Editing a nanobody against a bacterial toxin

The surface this nanobody covers on its target, a bacterial toxin, combines a hydrophobic patch of strand and loop residues with several tyrosines and two helical stretches carrying lysine and arginine. All structures and binding changes here come from a computer model judging predicted interfaces, and none is measured.

Target sequence: MSEFDWNDEKNLFLEKTRGIGFEDVVFHIHNGDVLDVIRHPDKDRYPNQNIIILNVEGYVYLVPYVKEKGTRFLKTIIPSRKATREYLA

Starting nanobody: QVQLAETGGGLVQPGGARTLSCAASESISDFDLMGWYRQAPGKPRELVAEILSNGRTSYGDSLKGRFTISRDNAANTVNLQMNNLAPEDTALYYCNAGREENYELPDYWGQGTQVTVSS

Predicted starting complex, target first:
Amino acid sequence: MSEFDWNDEKNLFLEKTRGIGFEDVVFHIHNGDVLDVIRHPDKDRYPNQNIIILNVEGYVYLVPYVKEKGTRFLKTIIPSRKATREYLA
Amino acid sequence: QVQLAETGGGLVQPGGARTLSCAASESISDFDLMGWYRQAPGKPRELVAEILSNGRTSYGDSLKGRFTISRDNAANTVNLQMNNLAPEDTALYYCNAGREENYELPDYWGQGTQVTVSS
């Protein structure tokens, strides 16, 4: 059972369009670069999602995930200048 | 509403160079990502290049080394320098910008500028 999982097509899309994929996220999680983990604030649309707040070399990314049977299924990787200011200013 | 306007398209000879510019109605520093996509007739739209607000860049697989994306904060533009152009680079080139809002990344598109490389 993997600690993390994701959709392979989404991973390729993120690598091609944002220069970052889920393998990078896992590396930074294990490297101690997690700044926070929060519940997704939009509980109506995303009732079971949490968000990893991740420092990637000085830019903060939001990584929504759902948890199923001990696996964190990573949904996407979103760069955030607002979170960068909030967490790394 | 966010508006993006592309300039710099036109007809170019094979082996030629061209710079595209994307002007934004807001400060370009207000976006997390800005970049360029292209679409040739009968083909899906594809990433050409993009740049994060901190200057980090990404390129489409076959385009690295020929194309360079950059920001011009004084002009408030994101520019695409294209070198060694070939007929297969003929496409409508679109500016794109994304801004994280409420833990999502809505994005905005320009109208596109045509680049045509004669065969």
């Amino acid at each position: 059972m993997s600690e993390f999982d994701w959709n392979d097509e989404k991973n390729l899309f993120l690598e091609k369009t944002r220069g970052i994929g889920f393998e990078d996220v896992v590396f930074h999680i294990h490297n101690g670069d997690v700044l926070d983990v929060i519940r997704h604030p939009d509980k109506d649309r995303y009732p079971n999602q949490n968000i990893i707040i991740l420092n990637v070399e000085g830019y903060v990314y939001l990584v929504p995930y759902v948890k199923e049977k001990g696996t964190r299924f990573l949904k996407t990787i979103i760069p955030s200048r607002k979170a960068t200011r909030e967490y790394l200013a | 509403q966010v508006q993006l306007a592309e300039t710099g398209g036109g007809l170019v000879q094979p082996g030629g160079a061209r710079t595209l510019s994307c002007a934004a109605s807001e400060s370009i520093s207000d976006f997390d990502l800005m970049g360029w996509y292209r679409q040739a007739p009968g083909k899906p739209r594809e990433l050409v290049a993009e740049i994060l607000s901190n200057g980090r860049t990404s390129y489409g697989d076959s385009l690295k080394g020929r194309f360079t994306i950059s920001r011009d904060n004084a002009a408030n533009t994101v520019n695409l320098q294209m070198n060694n152009l070939a007929p297969e680079d003929t496409a409508l080139y679109y500016c794109n910008a994304g801004r994280e809002e409420n833990y999502e990344l809505p994005d905005y598109w320009g109208q596109g500028t045509q680049v045509t490389v004669s065969s």

At the start, the binder's CDR3 covers the hydrophobic patch, with Y103 against target I38, P41, I51 and L62, and both E100 and L105 against target I78. CDR1 meets the target stretch from P79 to R81, while CDR2 lies by target Y59 and Y61. Every edit is to the binder, and each design is built on the running best, initially this starting sequence.

The first design is E50->K/N54->K/R99->H/E100->Y. E50 rests on target T17, N54 on target Y59, and R99 has no stable partner. E100 lies against target L62, I78 and S80, hydrogen bonding to the serine. Predicted binding is much weaker, and the model cannot place the binder reliably. Trading two acids away and adding two lysines may suit this basic surface poorly, though no single edit can be blamed.

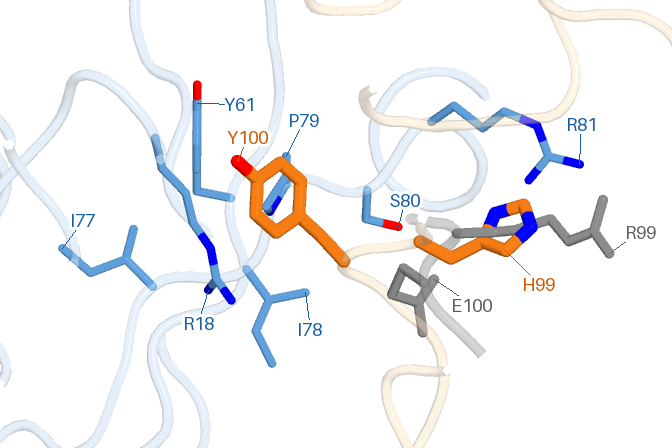
E100->Y and R99->H on the earlier pose near target I78, S80 and R81, with old side chains gray, new ones orange and target residues blue. Throughout, dashed lines are the polar contacts of just the one model drawn; a bond that most other predictions lack is treated as absent in the text.

Next comes L52->D/N54->S/N102->G/L105->M. L52 grazes target Y61 and P79, and N102 grazes target H40 and K82, while N54 sits on target Y59 and L105 on target I78. The predicted effect is strongly negative. No dependable pose emerges, so contacts cannot explain the loss, although a glycine could make CDR3 floppier.

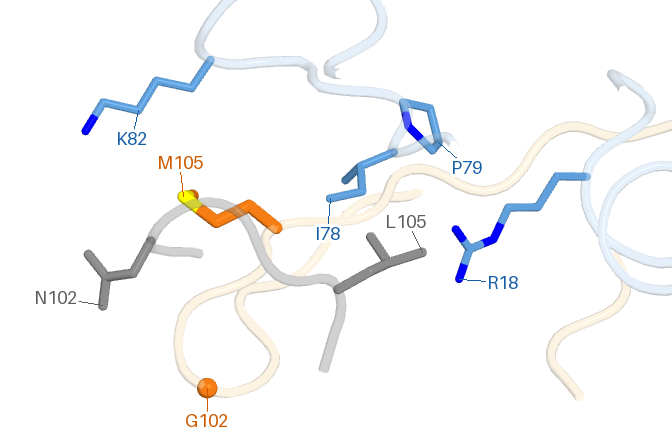
L105->M and N102->G with target R18, I78, P79 and K82.

In L33->F/E50->S/R99->Y/E104->W, the best-connected residue replaced is E104, which forms a salt bridge with target R45 and a hydrogen bond with target Y46. L33 brushes target R18 and P79, E50 touches target T17, and R99 has no lasting contact. Binding is predicted to be far weaker. The binder's placement becomes uncertain, perhaps because three new aromatic rings are more than the interface can accommodate.

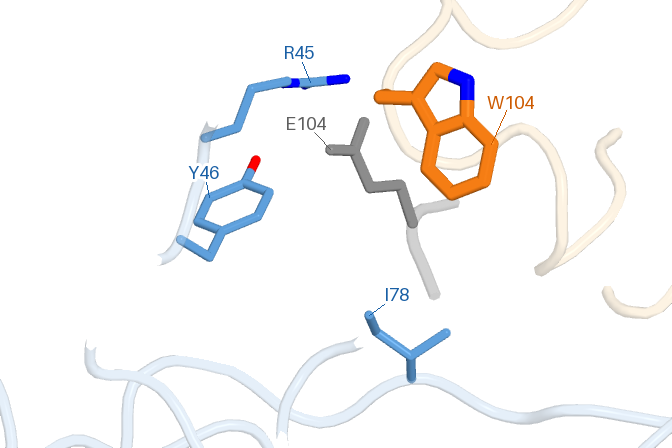
E104->W overlaid on the earlier pose, beside target R45, Y46 and I78.

D30->Q/Y103->I changes an aspartate that just reaches target R81 and the tyrosine lying across target I38, P41, I51 and L62. This has a large negative predicted effect and leaves no trustworthy pose. Isoleucine is hydrophobic, but it probably cannot span the patch as a flat ring does. The lost charge at binder position 30 may also contribute.

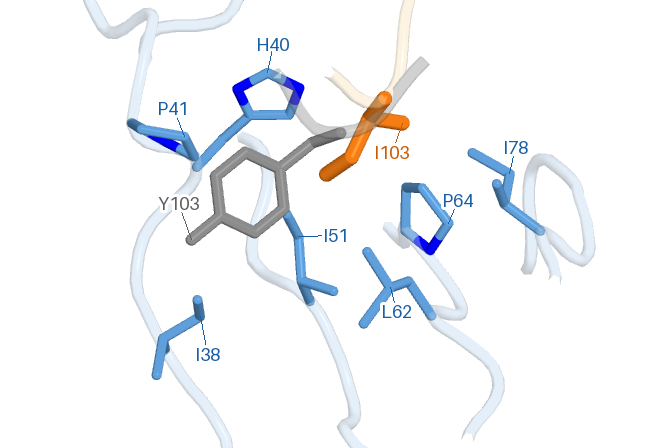
Y103->I among target I38, P41, I51 and L62.

L105->M alone replaces the leucine resting on target I78. Predicted binding is weaker. The methionine touches target R18, I78 and P79 and makes a backbone hydrogen bond to R18, so the added contacts do not account for the result. Possibly a flexible methionine costs more to hold in place, or leucine's shape simply fits better.

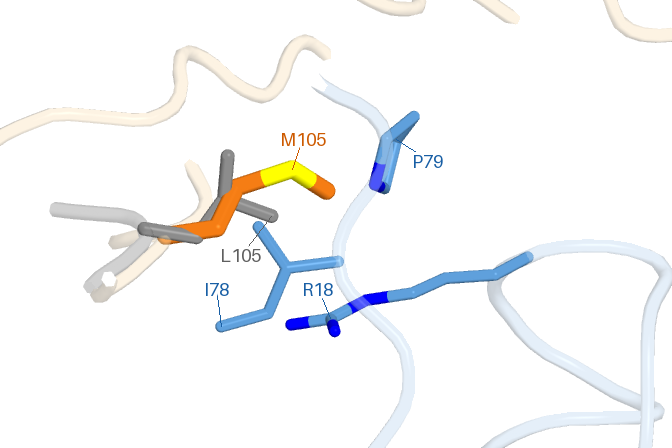
L105->M next to target R18, I78 and P79.

F31->Y/D32->I/L33->I/S53->R reworks CDR1 and part of CDR2. D32 lies along target P79, S80 and R81, with hydrogen bonds to target Y59 and the R81 backbone. S53 also bonds to that tyrosine, while F31 skims target R81 and L33 skims target R18 and P79. The result is much weaker predicted binding, with no reliable pose. Isoleucine cannot make the aspartate's side-chain hydrogen bonds, and an arginine near target R81 could be repelled.

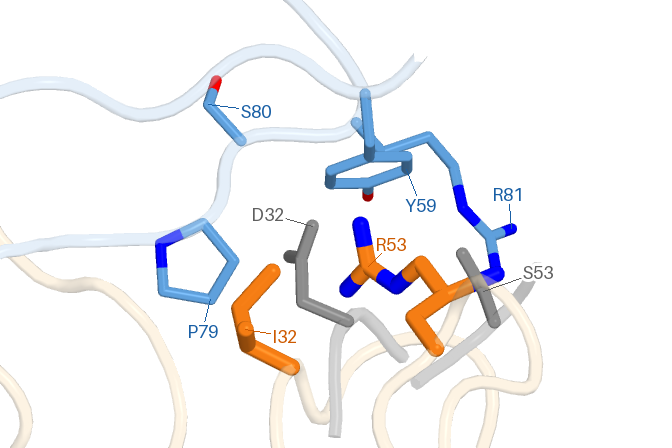
D32->I and S53->R by target Y59, P79, S80 and R81.

D32->E/N54->W/E100->D/Y103->D alters four contacting residues. D32 bonds to target Y59 and R81, N54 leans on the same tyrosine, E100 bonds to target S80, and Y103 covers the hydrophobic patch. The predicted effect is heavily negative, and the complex cannot be modelled with confidence. Putting a charged aspartate on nonpolar side chains is a likely cause, though the other edits are not tested separately.

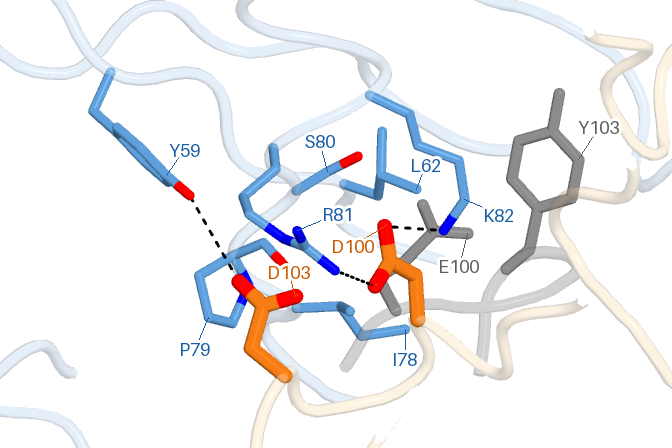
E100->D and Y103->D with target L62, I78, S80 and neighbors.

In S29->N/D30->G/D32->N/Y103->V, the first two positions lightly touch target R81, D32 bonds to its backbone, and Y103 spans target I38, P41, I51 and L62. Predicted binding comes out far weaker. Without a credible pose the reason is a guess, but valine is probably too short for the patch, and CDR1 gives up two acids beside a target arginine.

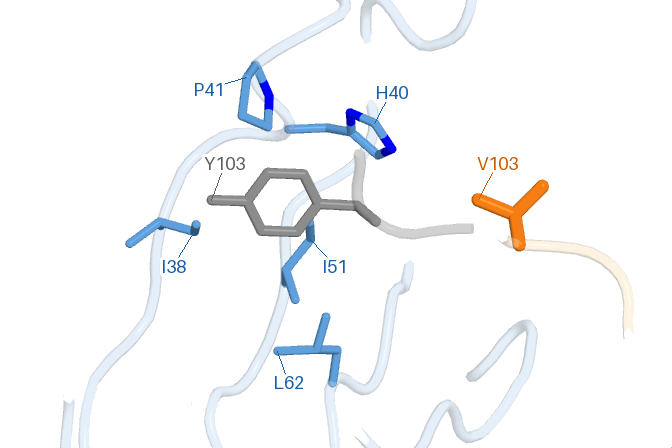
Y103->V placed on the earlier pose, facing target I38, P41, I51 and L62.

D32->S/L52->W/S53->I/E104->F replaces both hydrogen-bond partners of target Y59, a leucine at the edge of target Y61 and P79, and the glutamate paired with target R45. The predicted effect is sharply negative. The model finds no convincing placement, which may reflect the combined exchange of polar groups for bulky hydrophobic ones.

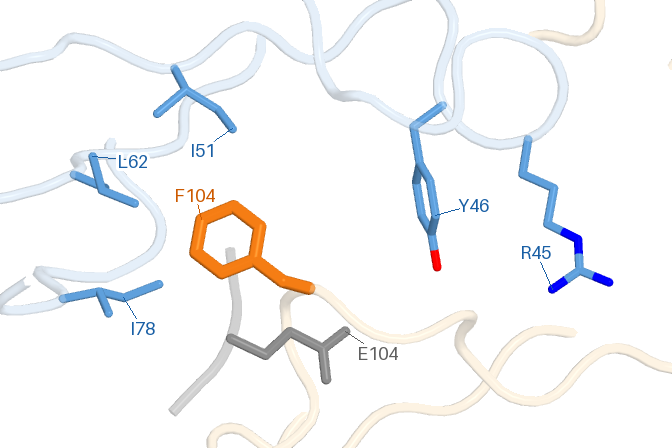
E104->F near target R45, Y46, I51, L62 and I78.

N54->G removes a side chain that rests on target Y59. Predicted binding is essentially unchanged, and the edit is not kept. Glycine hardly reaches the tyrosine. Elsewhere, binder R56 gains a hydrogen bond to the backbone of target G19, and binder D32 loses its packing against target S80. The asparagine appears dispensable.

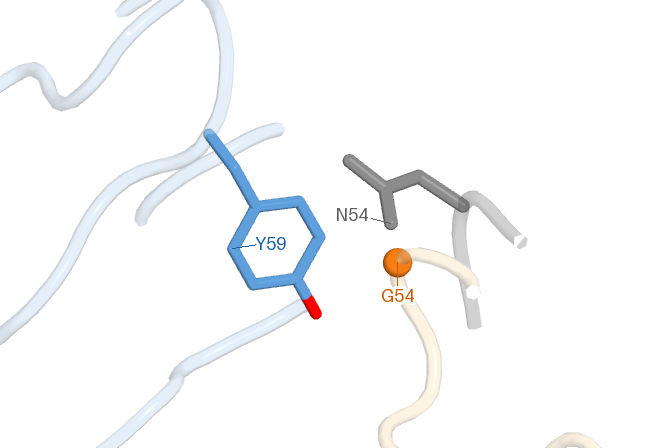
N54->G beside target Y59.

L105->I swaps the leucine on target I78 for its isomer. Here the predicted effect is negative. Isoleucine keeps that contact and adds target P79, so no lost contact explains it. Since methionine also does worse, the site seems sensitive to side-chain shape as well as hydrophobicity.

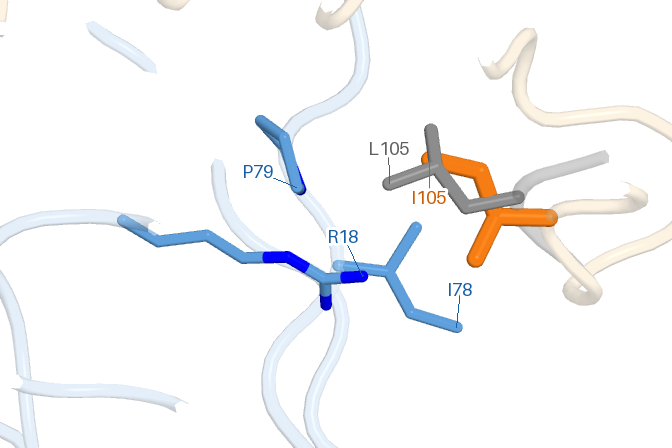
L105->I with target R18, I78 and P79.

D32->W replaces the aspartate that follows target P79 to R81 and bonds to target Y59 and the R81 backbone. Much weaker binding is predicted. The tryptophan settles on target R18 and I78, and the whole binder shifts: its S53 loses the bond to target Y59, and its Y103 leaves target P41 and I51. The ring probably cannot fit the aspartate's polar site, and the disturbance spreads to other loops.

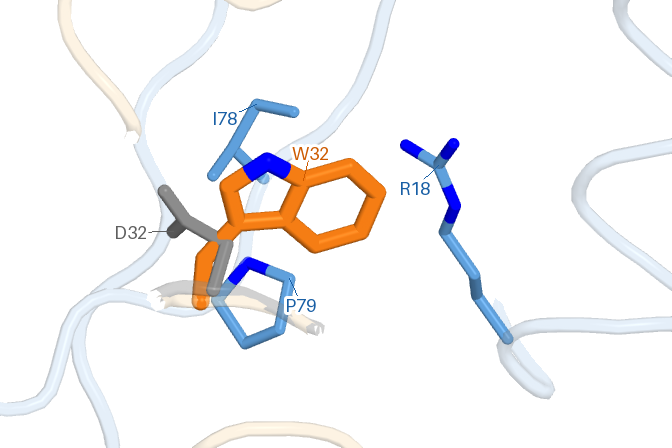
D32->W near target R18, I78 and P79, with the old binder superposed on the new pose.

L52->Y/E104->L changes a leucine in marginal contact with target Y61 and P79 and the glutamate that engages target R45 and Y46. The predicted effect is large and negative. There is no reliable pose to interpret, so crowding by the tyrosine and a poor fit of the new leucine both remain possible.

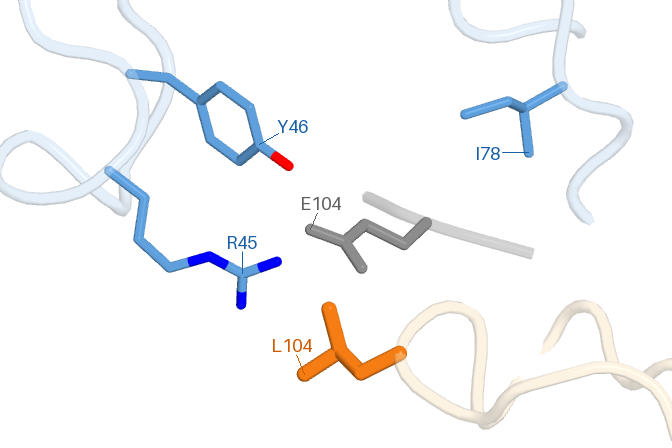
E104->L mapped onto the earlier pose, by target R45, Y46 and I78.

S58->I, still on the starting sequence, replaces a CDR2 serine that only brushes target R18 and G19. Predicted binding is stronger, and this becomes the running best. Isoleucine lies against target R18, plausibly using the nonpolar stem of the arginine, which serine is too small to cover. Binder D30 also gains a salt bridge to target R81, and backbone-mediated hydrogen bonds link binder R56 to target G19 and binder E100 to target K82.

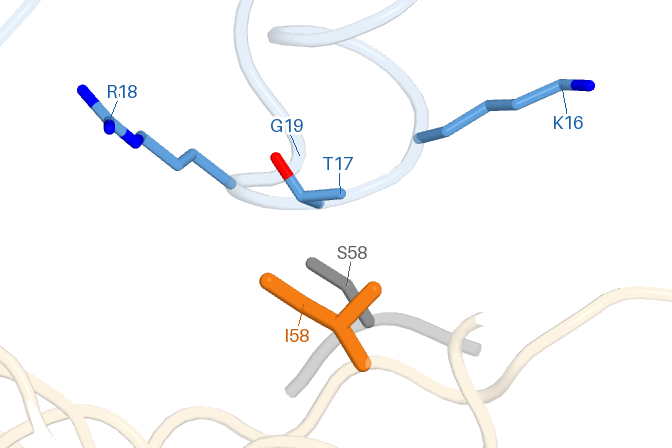
S58->I alongside target K16, T17, R18 and G19.

On that background, S53->E/P106->E changes the serine bonded to target Y59 and a CDR3 proline with no consistent contact. The predicted effect is positive, so both edits carry forward. E53 rests against target R81, while E106 finds no steady partner. Binder L33 now meets target P79, and target K82 trades its bond with binder E100 for a salt bridge with binder E101. Extra negative charge probably complements this basic region, but the two edits cannot be separated.

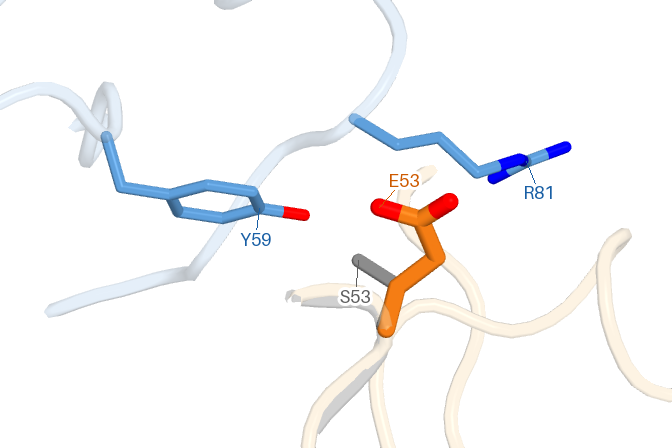
S53->E with target Y59 and R81.

Then comes L33->I/E53->D/R99->Y/E104->Q. In the running best, L33 touches target P79, and E53 and R99 both touch target R81. E104 engages target R45 and Y46 but also sits near the like-charged target D42. Predicted binding is far weaker. I33 keeps its contact, D53 adds a hydrogen bond to target Y59, Y99 only skims target R81 and K82, and Q104 bonds to target H40 and Y46. The salt bridge to target R45 goes, and binder I58 leaves target R18, but these changes do not clearly explain so large a drop.

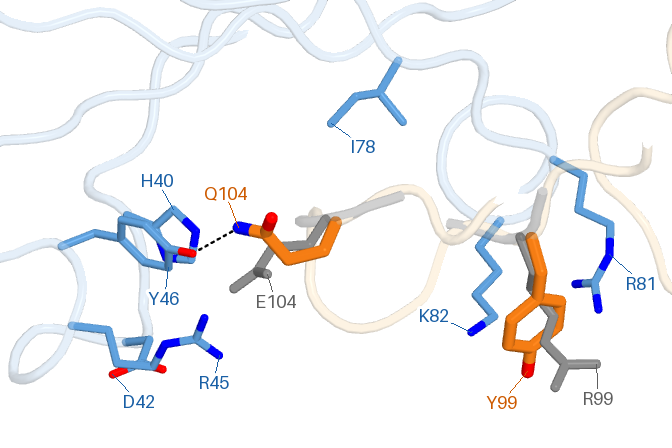
E104->Q and R99->Y with target H40, R45, Y46, R81 and K82.

D32->E/N54->G/R99->K/E104->V starts from the same running best. D32 runs along target P79 to R81 and pairs with the arginine, N54 touches target Y59, R99 touches target R81, and E104 sits among target D42, R45 and Y46. Binding is predicted to be stronger, and all four edits join the running best. E32 keeps the packing and the bond to the target R81 backbone, though not the salt bridge. G54 and K99 make no persistent contact, V104 rests on target Y46, and binder L33 and L52 take over target R18 from binder I58. Binder E53 moves from target R81 to Y59. Relieving like-charge contacts at target D42 and R81 may outweigh the lost salt bridges, although the credit belongs to the set.

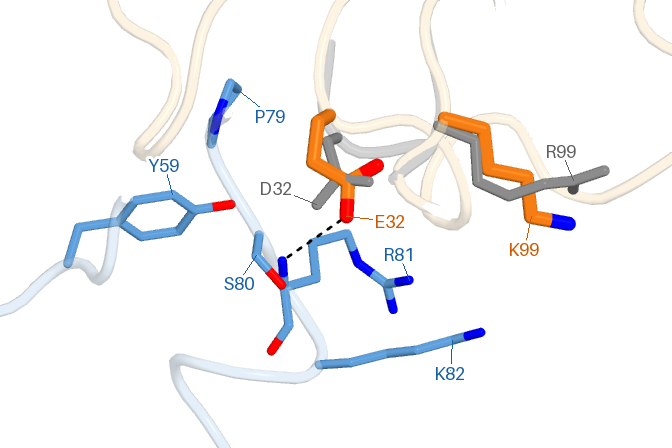
D32->E and R99->K near target Y59 and P79 through K82.

F31->Y/L52->G/I58->T/V104->R changes a phenylalanine that grazes target R81 and three residues resting on target R18, K16 and Y46, respectively. The predicted effect is strongly negative, so the running best stands. Y31 stays peripheral, G52 loses contact, and T58 touches target K16 and T17. R104 keeps target Y46 but brings positive charge close to target R45, and binder E101 loses its salt bridge to target K82. Repulsion and the missing leucine are both plausible causes.

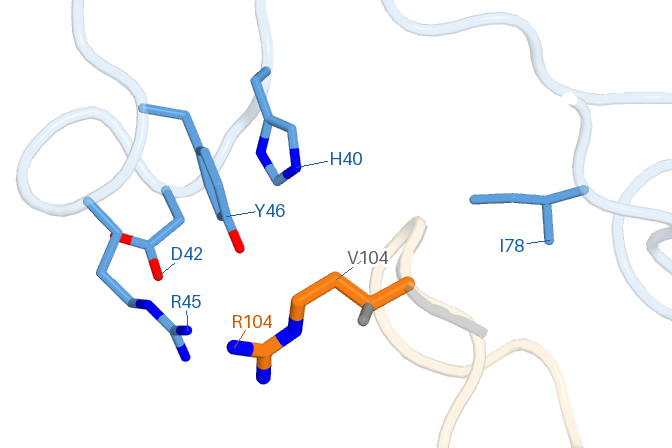
V104->R among target H40, D42, R45 and Y46.

The best design overall carries D32->E/S53->E/N54->G/S58->I/R99->K/E104->V/P106->E, and its predicted binding is much stronger than that of the start, with a confidently modelled interface.

Final nanobody: QVQLAETGGGLVQPGGARTLSCAASESISDFELMGWYRQAPGKPRELVAEILEGGRTIYGDSLKGRFTISRDNAANTVNLQMNNLAPEDTALYYCNAGKEENYVLEDYWGQGTQVTVSS

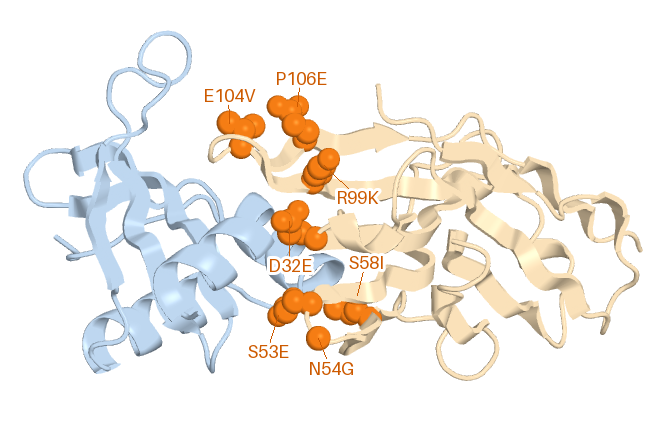
The final complex, with the target pale blue, the binder pale orange and side chains that differ from the start as orange spheres.

For this target, the predictions favor a CDR3 that covers the hydrophobic patch. That means keeping binder Y103 across target I38, P41, I51 and L62, binder E100 bonded to target S80, and binder L105 on target I78. The case for leucine is the most direct, since methionine and isoleucine each weaken predicted binding alone. Positions 100 and 103 change only alongside other edits, though always with large predicted losses.

Around target R81 and K82, the predictions favor acids on the binder: aspartate or glutamate at 32 to hold the target backbone, and glutamates at 53 and 101. Aliphatic side chains at binder positions 33, 52 and 58 suit the target helix from K16 to R18, with isoleucine at 58 the only gain traced to a single edit. Binder position 54 can do without a side chain, and 104 can give up its salt bridge for a compact valine on target Y46, at least with its accompanying edits.

The predictions argue against tryptophan at binder position 32. Less directly, they also disfavor a small or charged residue at 103, large rings or glycine at 52, bulky replacements at 104, and added positive charge beside the target's arginines.